Biochemist: The target is the flagellar secretion chaperone FliS, from Pseudomonadota: MANKRRGANAYRSVGVSSTVPYSDSMQLIQLLFNGLVETLATAEGHFSRNDIEGKGASIERALKILGGLQSSLNFEDGKELARNLSDIYDYASRQLLKANISNNIDIIREVKSLIVEIDSAWQTLPTAINQRSVSMAS

The starting design is a 66-residue minibinder: MDEEDITEEELIEFIKDFALSMKFSLVDDETKELIYEVAKELYESDKGEIFRKLYRIIQKMKEILK

Predicted complex (target, then binder):
């Protein structure tokens, strides 16, 4: 107990000034997934119109968002699930590159469908956690 | 795919692990306990099906990506 309080709190106080509540972090996650879903929908449109420049730009943006999601994974508390999500984000990135090279819209649709399911779960969480946190703060 | 492959405790743990899978902010022990209670409530609600579906998708992807 003393070691945990001394070591962990000192590190957080000195190295990182983290004052963001969990609910604000959940909102950031929601923004990232919303941006990714919207970017994949935009990419789908560019593929259907054979818009080479728009296709490349939207794939690049999607890759950046996936990289951010992947680098933000908590392997310590998320355990094996976080590793599975990391592998899924890596797979999604590889598939987006493949779709761009092969000009294959079906790959974009498969990636979008996978991301939408993860997004749906994230959208479900924040409301319940926010309500519980407010109740405890009373 | 059989939706009965996951037990109650396994799904509750999955929901907890999912909620804790990102690190944009500090999550202390009190928040982790709150998240566990929320996971139990989600399991008992109609929202639990969203997580059962996601669990099956992730298991399928694990096999594909092996």
């Amino acid at each position: 107990m003393a070691n945990k309080r001394r070591g962990a709190n000192a590190y957080r106080s000195v190295g990182v000034s983290s004052t963001v509540p969990y609910s604000d972090s959940m909102q950031l996650i929601q923004l990232l997934f919303n941006g990714l879903v919207e970017t994949l929908a935009t990419a789908e449109g560019h593929f259907s119109r054979n818009d080479i420049e728009g296709k490349g730009a939207s794939i690049e943006r999607a890759l950046k968002i996936l990289g951010g999601l992947q680098s933000s994974l908590n392997f310590e508390d998320g355990k094996e699930l976080a590793r599975n999500l990391s592998d899924i984000y890596d797979y999604a990135s590889r598939q987006l590159l493949k779709a761009n090279i092969s000009n294959n819209i079906d790959i974009i649709r498969e990636v979008k469908s996978l991301i939408v399911e993860i997004d749906s779960a994230w959208q479900t969480l924040p409301t319940a956690i926010n309500q519980r946190s407010v109740s405890m703060a009373s | 795919m059989d939706e009965e492959d996951i037990t109650e405790e396994e799904l509750i743990e999955f929901i907890k692990d999912f909620a804790l899978s990102m690190k944009f902010s500090l999550v202390d022990d009190e928040t982790k306990e709150l998240i566990y209670e929320v996971a139990k409530e989600l399991y008992e609600s109609d929202k639990g099906e969203i997580f059962r579906k996601l669990y099956r998708i992730i298991q399928k992807m694990k096999e594909i990506l092996k």

How does it sit?

Structural biologist: Every structure and outcome here is predicted, not measured. The binder has three helices. The first sets F18 and M22 against a hydrophobic FliS surface that includes I29, L81, W122 and L125. The second runs past FliS Y22, I129 and R132, and the third lies along the target helices bearing N84 and A121. Each trial swaps binder residues in the baseline, the best design so far.

Biochemist: Take F24I, in the loop after helix 1, where phenylalanine touches FliS S25. What is the binding outcome?

Structural biologist: Predicted binding is essentially unchanged, so the baseline stays. Isoleucine touches FliS Y22 as well as S25, suggesting the ring is dispensable.

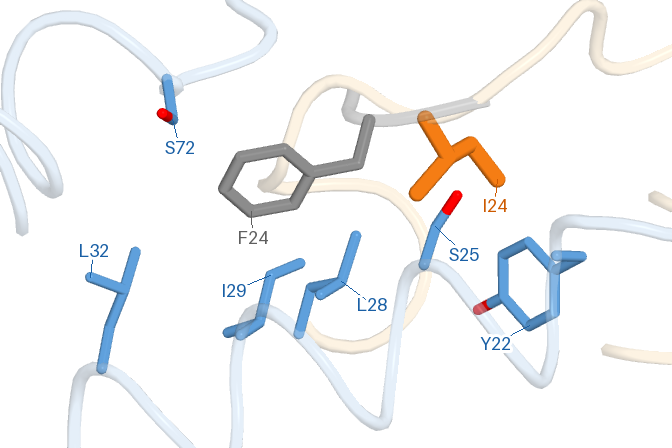
F24I near FliS Y22 and S25, with the old side chain gray, the new one orange and target residues blue. Dashes in these pictures mark polar contacts in a single prediction; the discussion ignores those that don't recur across predictions.

Biochemist: F51, on helix 3, rests on FliS A121, T124 and L125. Does F51S gain or lose affinity?

Structural biologist: It loses a great deal of predicted affinity and is dropped. No reliable placement of the binder emerges. Small, polar serine probably cannot cover that largely nonpolar patch.

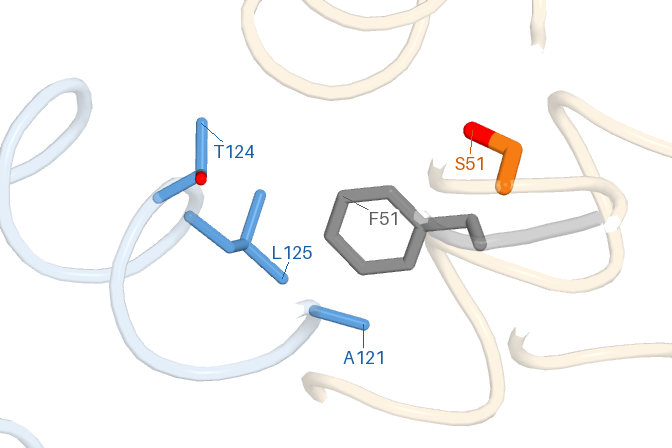
F51S beside FliS A121, T124 and L125.

Biochemist: On helix 1, A19 touches FliS L125, and its backbone hydrogen-bonds to FliS Y22. On helix 3, I50 meets FliS S120 and A121. Where does A19V with I50K stand?

Structural biologist: Far behind the baseline in predicted binding, so neither is kept. Valine retains L125 without the bond to Y22, while lysine moves to FliS T124, which binder F51 stops touching. Branched valine may crowd a tight spot, but this trial cannot separate the swaps.

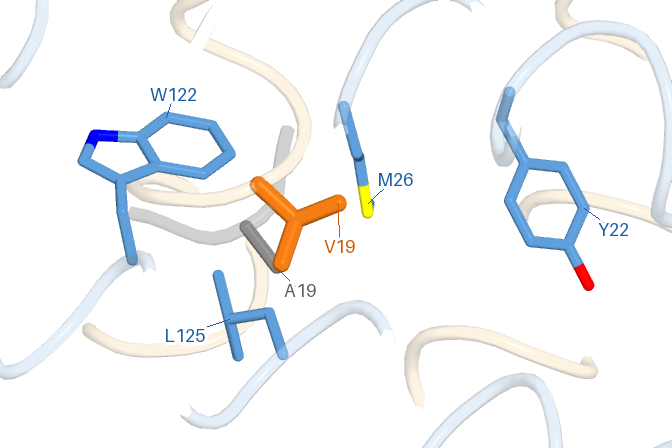
A19V among FliS Y22, M26, W122 and L125.

Biochemist: E13, on helix 1, forms a salt bridge with FliS K79. Does the binder attach better after E13Y?

Structural biologist: No, it is predicted to attach about as before, and E13 stays. Tyrosine finds no lasting partner, so the bridge seems to contribute little.

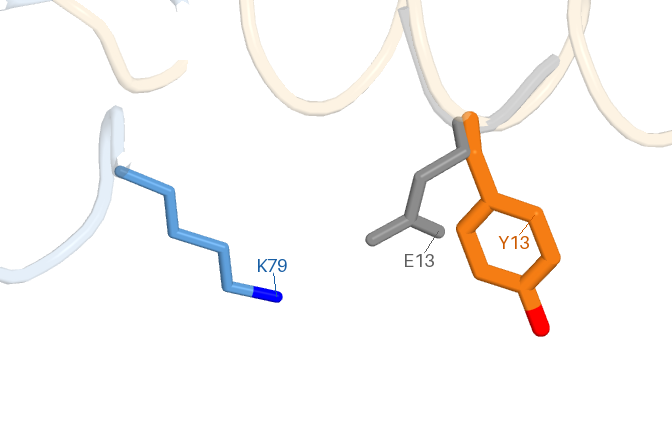
E13Y with FliS K79.

Biochemist: L54, on helix 3, leans on FliS I118. Does L54N cost anything?

Structural biologist: No, predicted binding holds, leaving the baseline as it is. Asparagine hydrogen-bonds to the backbone of FliS E117, perhaps offsetting lost contacts: binder F18 leaves I118, and binder K53 leaves E117.

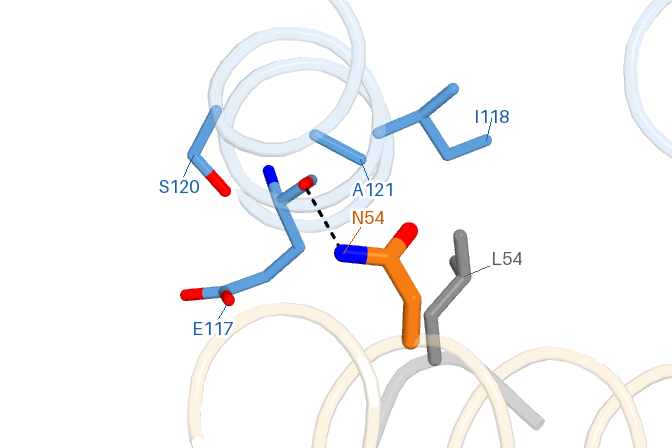
L54N near FliS E117 and I118.

Biochemist: D29, on helix 2, has no stable target contact, while I50 lies against FliS S120 and A121. Does D29E with I50K tighten or loosen the complex?

Structural biologist: Neither; the modelled complex is about as tight, and the pair is set aside. Lysine hydrogen-bonds to FliS S120 and touches T124. Its tolerance here suggests the earlier loss came from A19V or that combination.

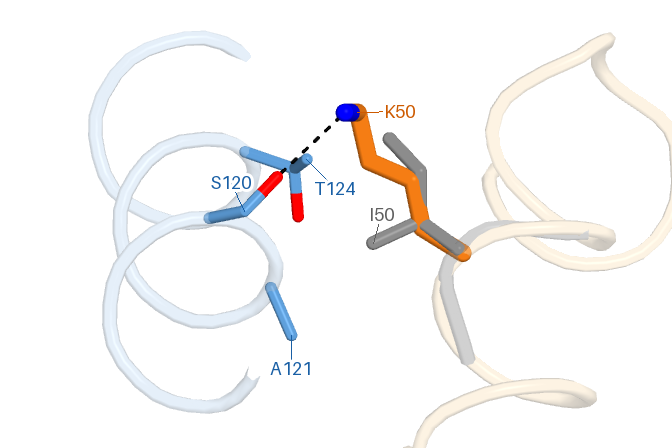
I50K beside FliS S120, A121 and T124.

Biochemist: How would you characterise D29E with I35V? On helix 2, D29 lacks a partner and I35 touches FliS Y22.

Structural biologist: Predicted binding is much the same, so neither is adopted. Position 29 stays unengaged, and valine still reaches Y22, apparently making isoleucine's extra carbon unnecessary.

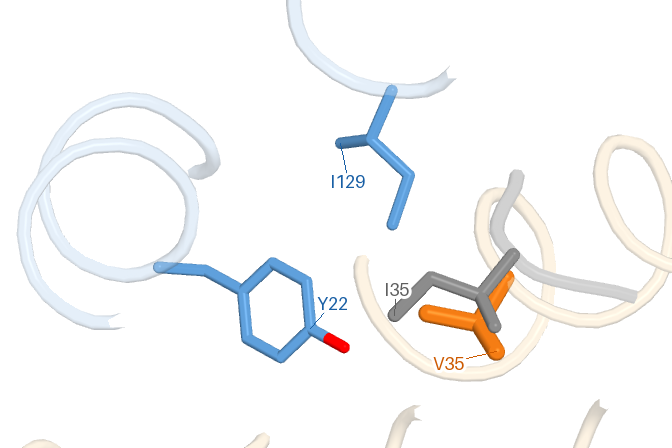
I35V with FliS Y22 and I129.

Biochemist: F24Y adds a hydroxyl to the ring touching FliS S25, and D29N neutralises the unengaged aspartate. Does the pair gain or lose affinity?

Structural biologist: Neither, by the prediction, and the baseline stands. Tyrosine lies against FliS M26 and W122 instead, and asparagine has no regular partner. The loop may simply trade comparable contacts.

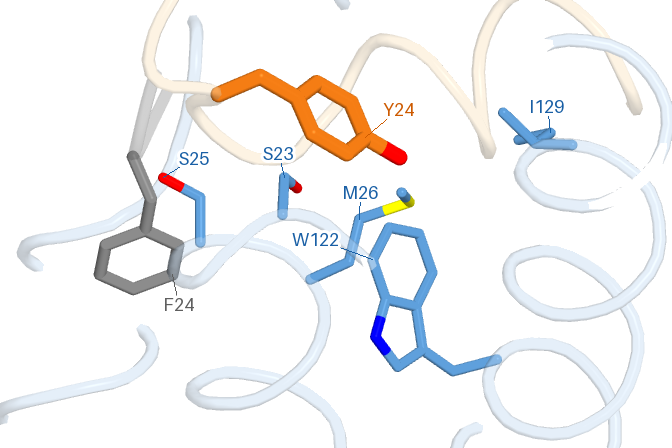
F24Y near FliS S25, M26 and W122, with the old binder overlaid on the new pose.

Biochemist: E13K reverses the charge paired with FliS K79, and I35V shortens the side chain on FliS Y22. Where does that variant stand?

Structural biologist: Level with the baseline in predicted binding, so it is not kept. Lysine makes no sustained contact, valine keeps Y22, and binder S25 picks up FliS T19. Again the bridge looks expendable.

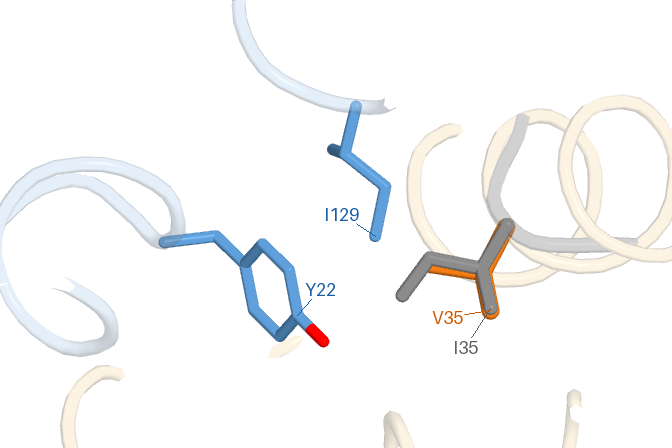
I35V beside FliS Y22 and I129.

Biochemist: L34, on helix 2, contacts FliS R132 and M136. Does the binder attach better after L34M?

Structural biologist: Yes, it is predicted to attach better, and this becomes the baseline. Methionine lies against FliS I129, R132 and S133, while binder E30 takes up M136. The flexible, unbranched chain probably follows this helix's surface more closely.

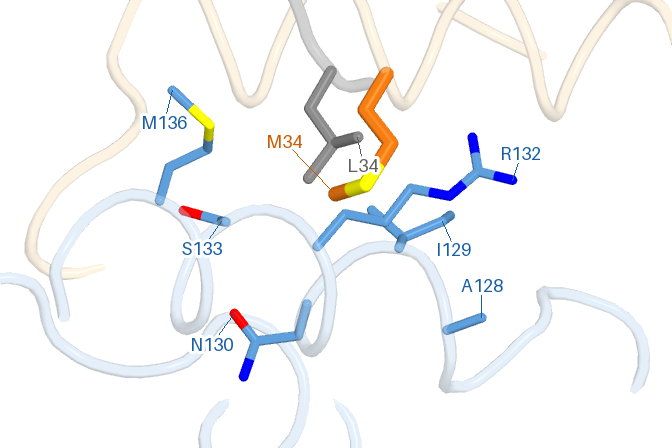
L34M among FliS I129, R132, S133 and M136.

Biochemist: K53, on helix 3, lies against FliS E117 and forms a salt bridge with it. Does K53N cost anything?

Structural biologist: No cost is predicted, but no gain either, so K53 stays. Asparagine hydrogen-bonds to E117, plausibly standing in for the bridge, although binder E30 loses FliS M136 and binder L54 loses a contact with E117.

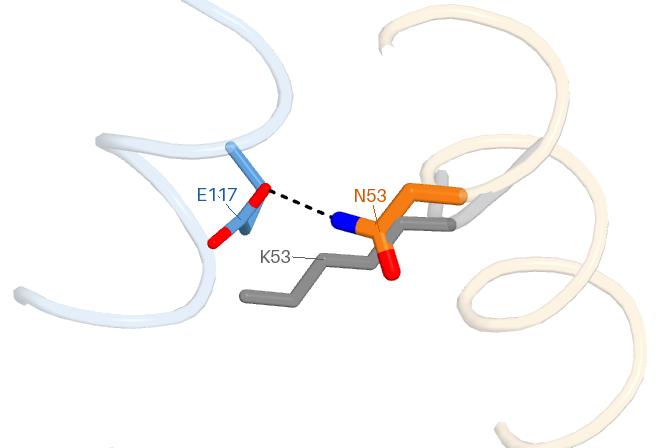
K53N with FliS E117.

Biochemist: The binder's loop residue K23 touches FliS S72, L73 and N74, and hydrogen-bonds to the target backbone at S71 and S72. Does K23G tighten or loosen the complex?

Structural biologist: It tightens the modelled complex and is carried forward. Glycine only grazes the target, but binder S21 gains FliS A82, and binder M22 trades FliS S72 and L73 for F33. Glycine's backbone freedom may let these neighbours settle into the hydrophobic surface.

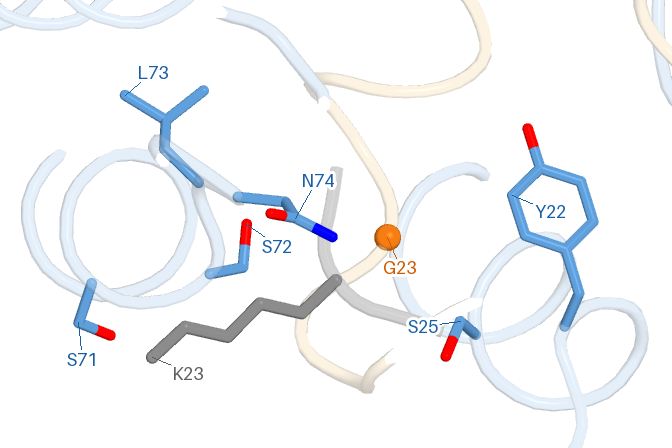
K23G near FliS S71, S72, L73 and N74.

Biochemist: On helix 3, L54 touches FliS I118, while K62 pairs with FliS E80 and rests on N84. What is the outcome of L54F with K62T?

Structural biologist: Predicted binding is impaired, and both are dropped. Phenylalanine reaches FliS I118 and A121, but threonine loses the salt bridge and just brushes N84. Binder V38 and I50 also lose FliS A128 and S120, respectively. The ring's bulk, the missing bridge or both could be responsible.

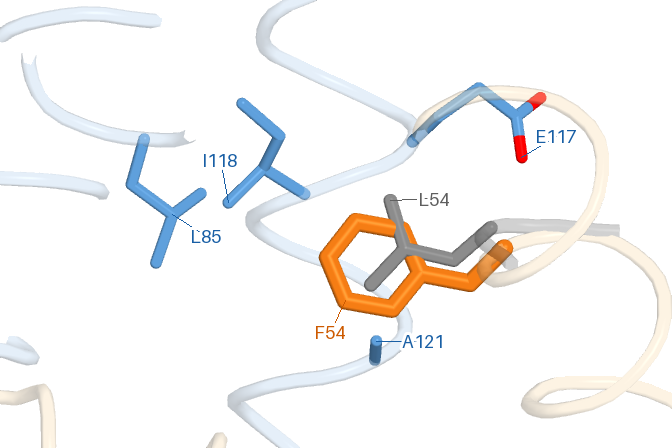
L54F among FliS L85, E117, I118 and A121.

Biochemist: K53 still pairs with FliS E117. Does K53R gain or lose affinity?

Structural biologist: Expected affinity is about the same, so lysine remains. Arginine keeps the contact and salt bridge, presumably doing the same job. Binder L26 gains FliS S18 and binder L42 gains FliS T124, without evident benefit.

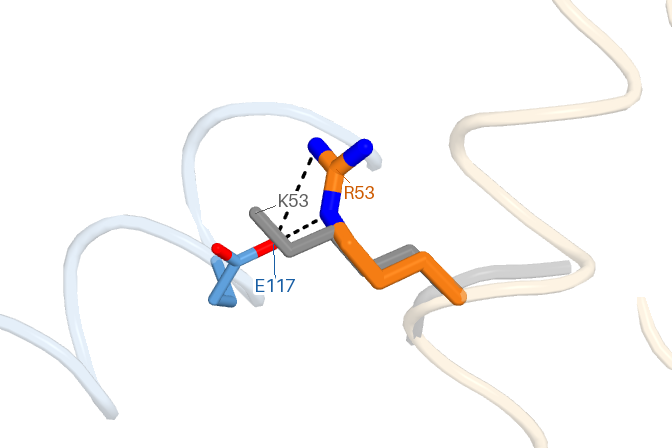
K53R with FliS E117.

Biochemist: In the binder's loop, L26 has no consistent partner, while E41 on helix 2 touches FliS R132 and forms a salt bridge with it. Where does L26P with E41D stand?

Structural biologist: Ahead in predicted binding, so both join the baseline. Proline touches FliS T19, and aspartate keeps the bridge, though binder M34 loses R132. Binder L20, S25 and V27 gain hydrogen bonds to FliS N74, E76 and D77, respectively. Proline may stiffen the loop in a useful shape, but neither swap is tested alone.

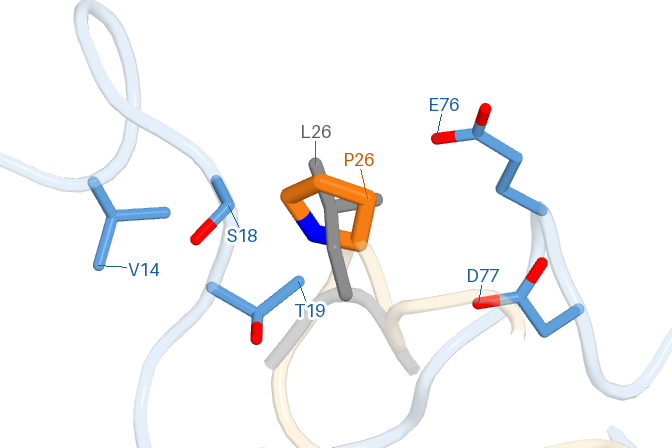
L26P near FliS T19, E76 and D77.

Biochemist: F24 now contacts FliS V20, S25, L28 and S72, and I58 on helix 3 meets FliS L81 and N84. Does the binder attach better after F24I with I58V?

Structural biologist: Yes, better attachment is predicted, and both are kept. Isoleucine sits against FliS Y22 and W122, while valine retains L81 and N84. Binder S21, S25 and T31 gain hydrogen bonds to FliS G78, S25 and Y22, as binder A19, L20 and G23 lose backbone bonds. The loop appears to reseat. F24I alone made little difference earlier, so the gain may depend on I58V, the altered loop or both.

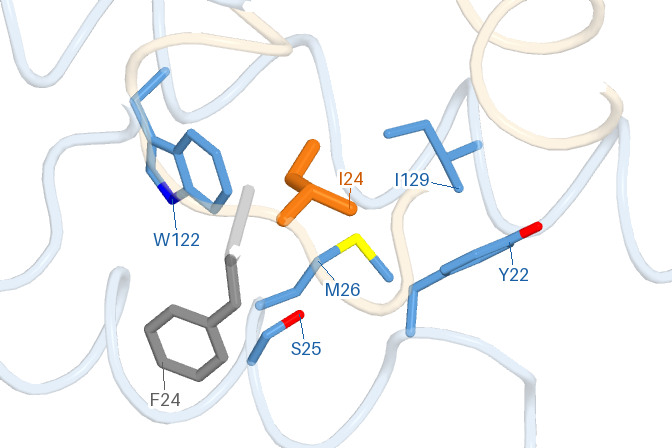
F24I near FliS Y22, S25 and W122, with the old binder overlaid on the new pose.

Biochemist: Which design is best overall?

Structural biologist: The one carrying K23G, F24I, L26P, L34M, E41D and I58V: MDEEDITEEELIEFIKDFALSMGISPVDDETKEMIYEVAKDLYESDKGEIFRKLYRIVQKMKEILK

It is predicted to bind far better than the start, with a confidently modelled interface.

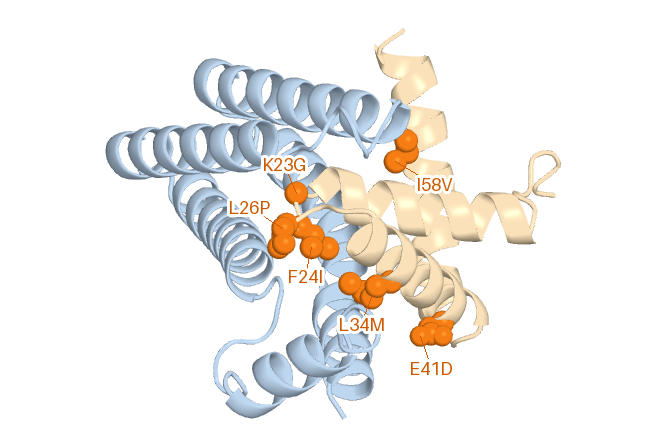
The final complex, with FliS pale blue, the binder pale orange and side chains that differ from the start as orange spheres.

Biochemist: What does FliS want from a binder?

Structural biologist: The predictions favor a hydrophobic centre: binder F18 and M22 around FliS W122, and a large nonpolar side chain like binder F51 over FliS A121 and T124. Of those, only F51 is tested by a swap. They also favor flexible methionine at binder position 34, against FliS I129, and glycine at binder position 23. The binder's I24, P26, D41 and V58 belong to favored pairs, with individual credit uncertain.

Around that centre, binder K32, D41, K53 and K62 meet opposite charges at FliS D77, R132, E117 and E80, though neutral asparagine also serves at 53. Binder positions 13, 29 and 35 tolerate the swaps tried. The predictions argue against serine at 51, A19V with I50K, and L54F with K62T, which suggests preserving the nonpolar cover and being wary of extra bulk at binder positions 19 and 54.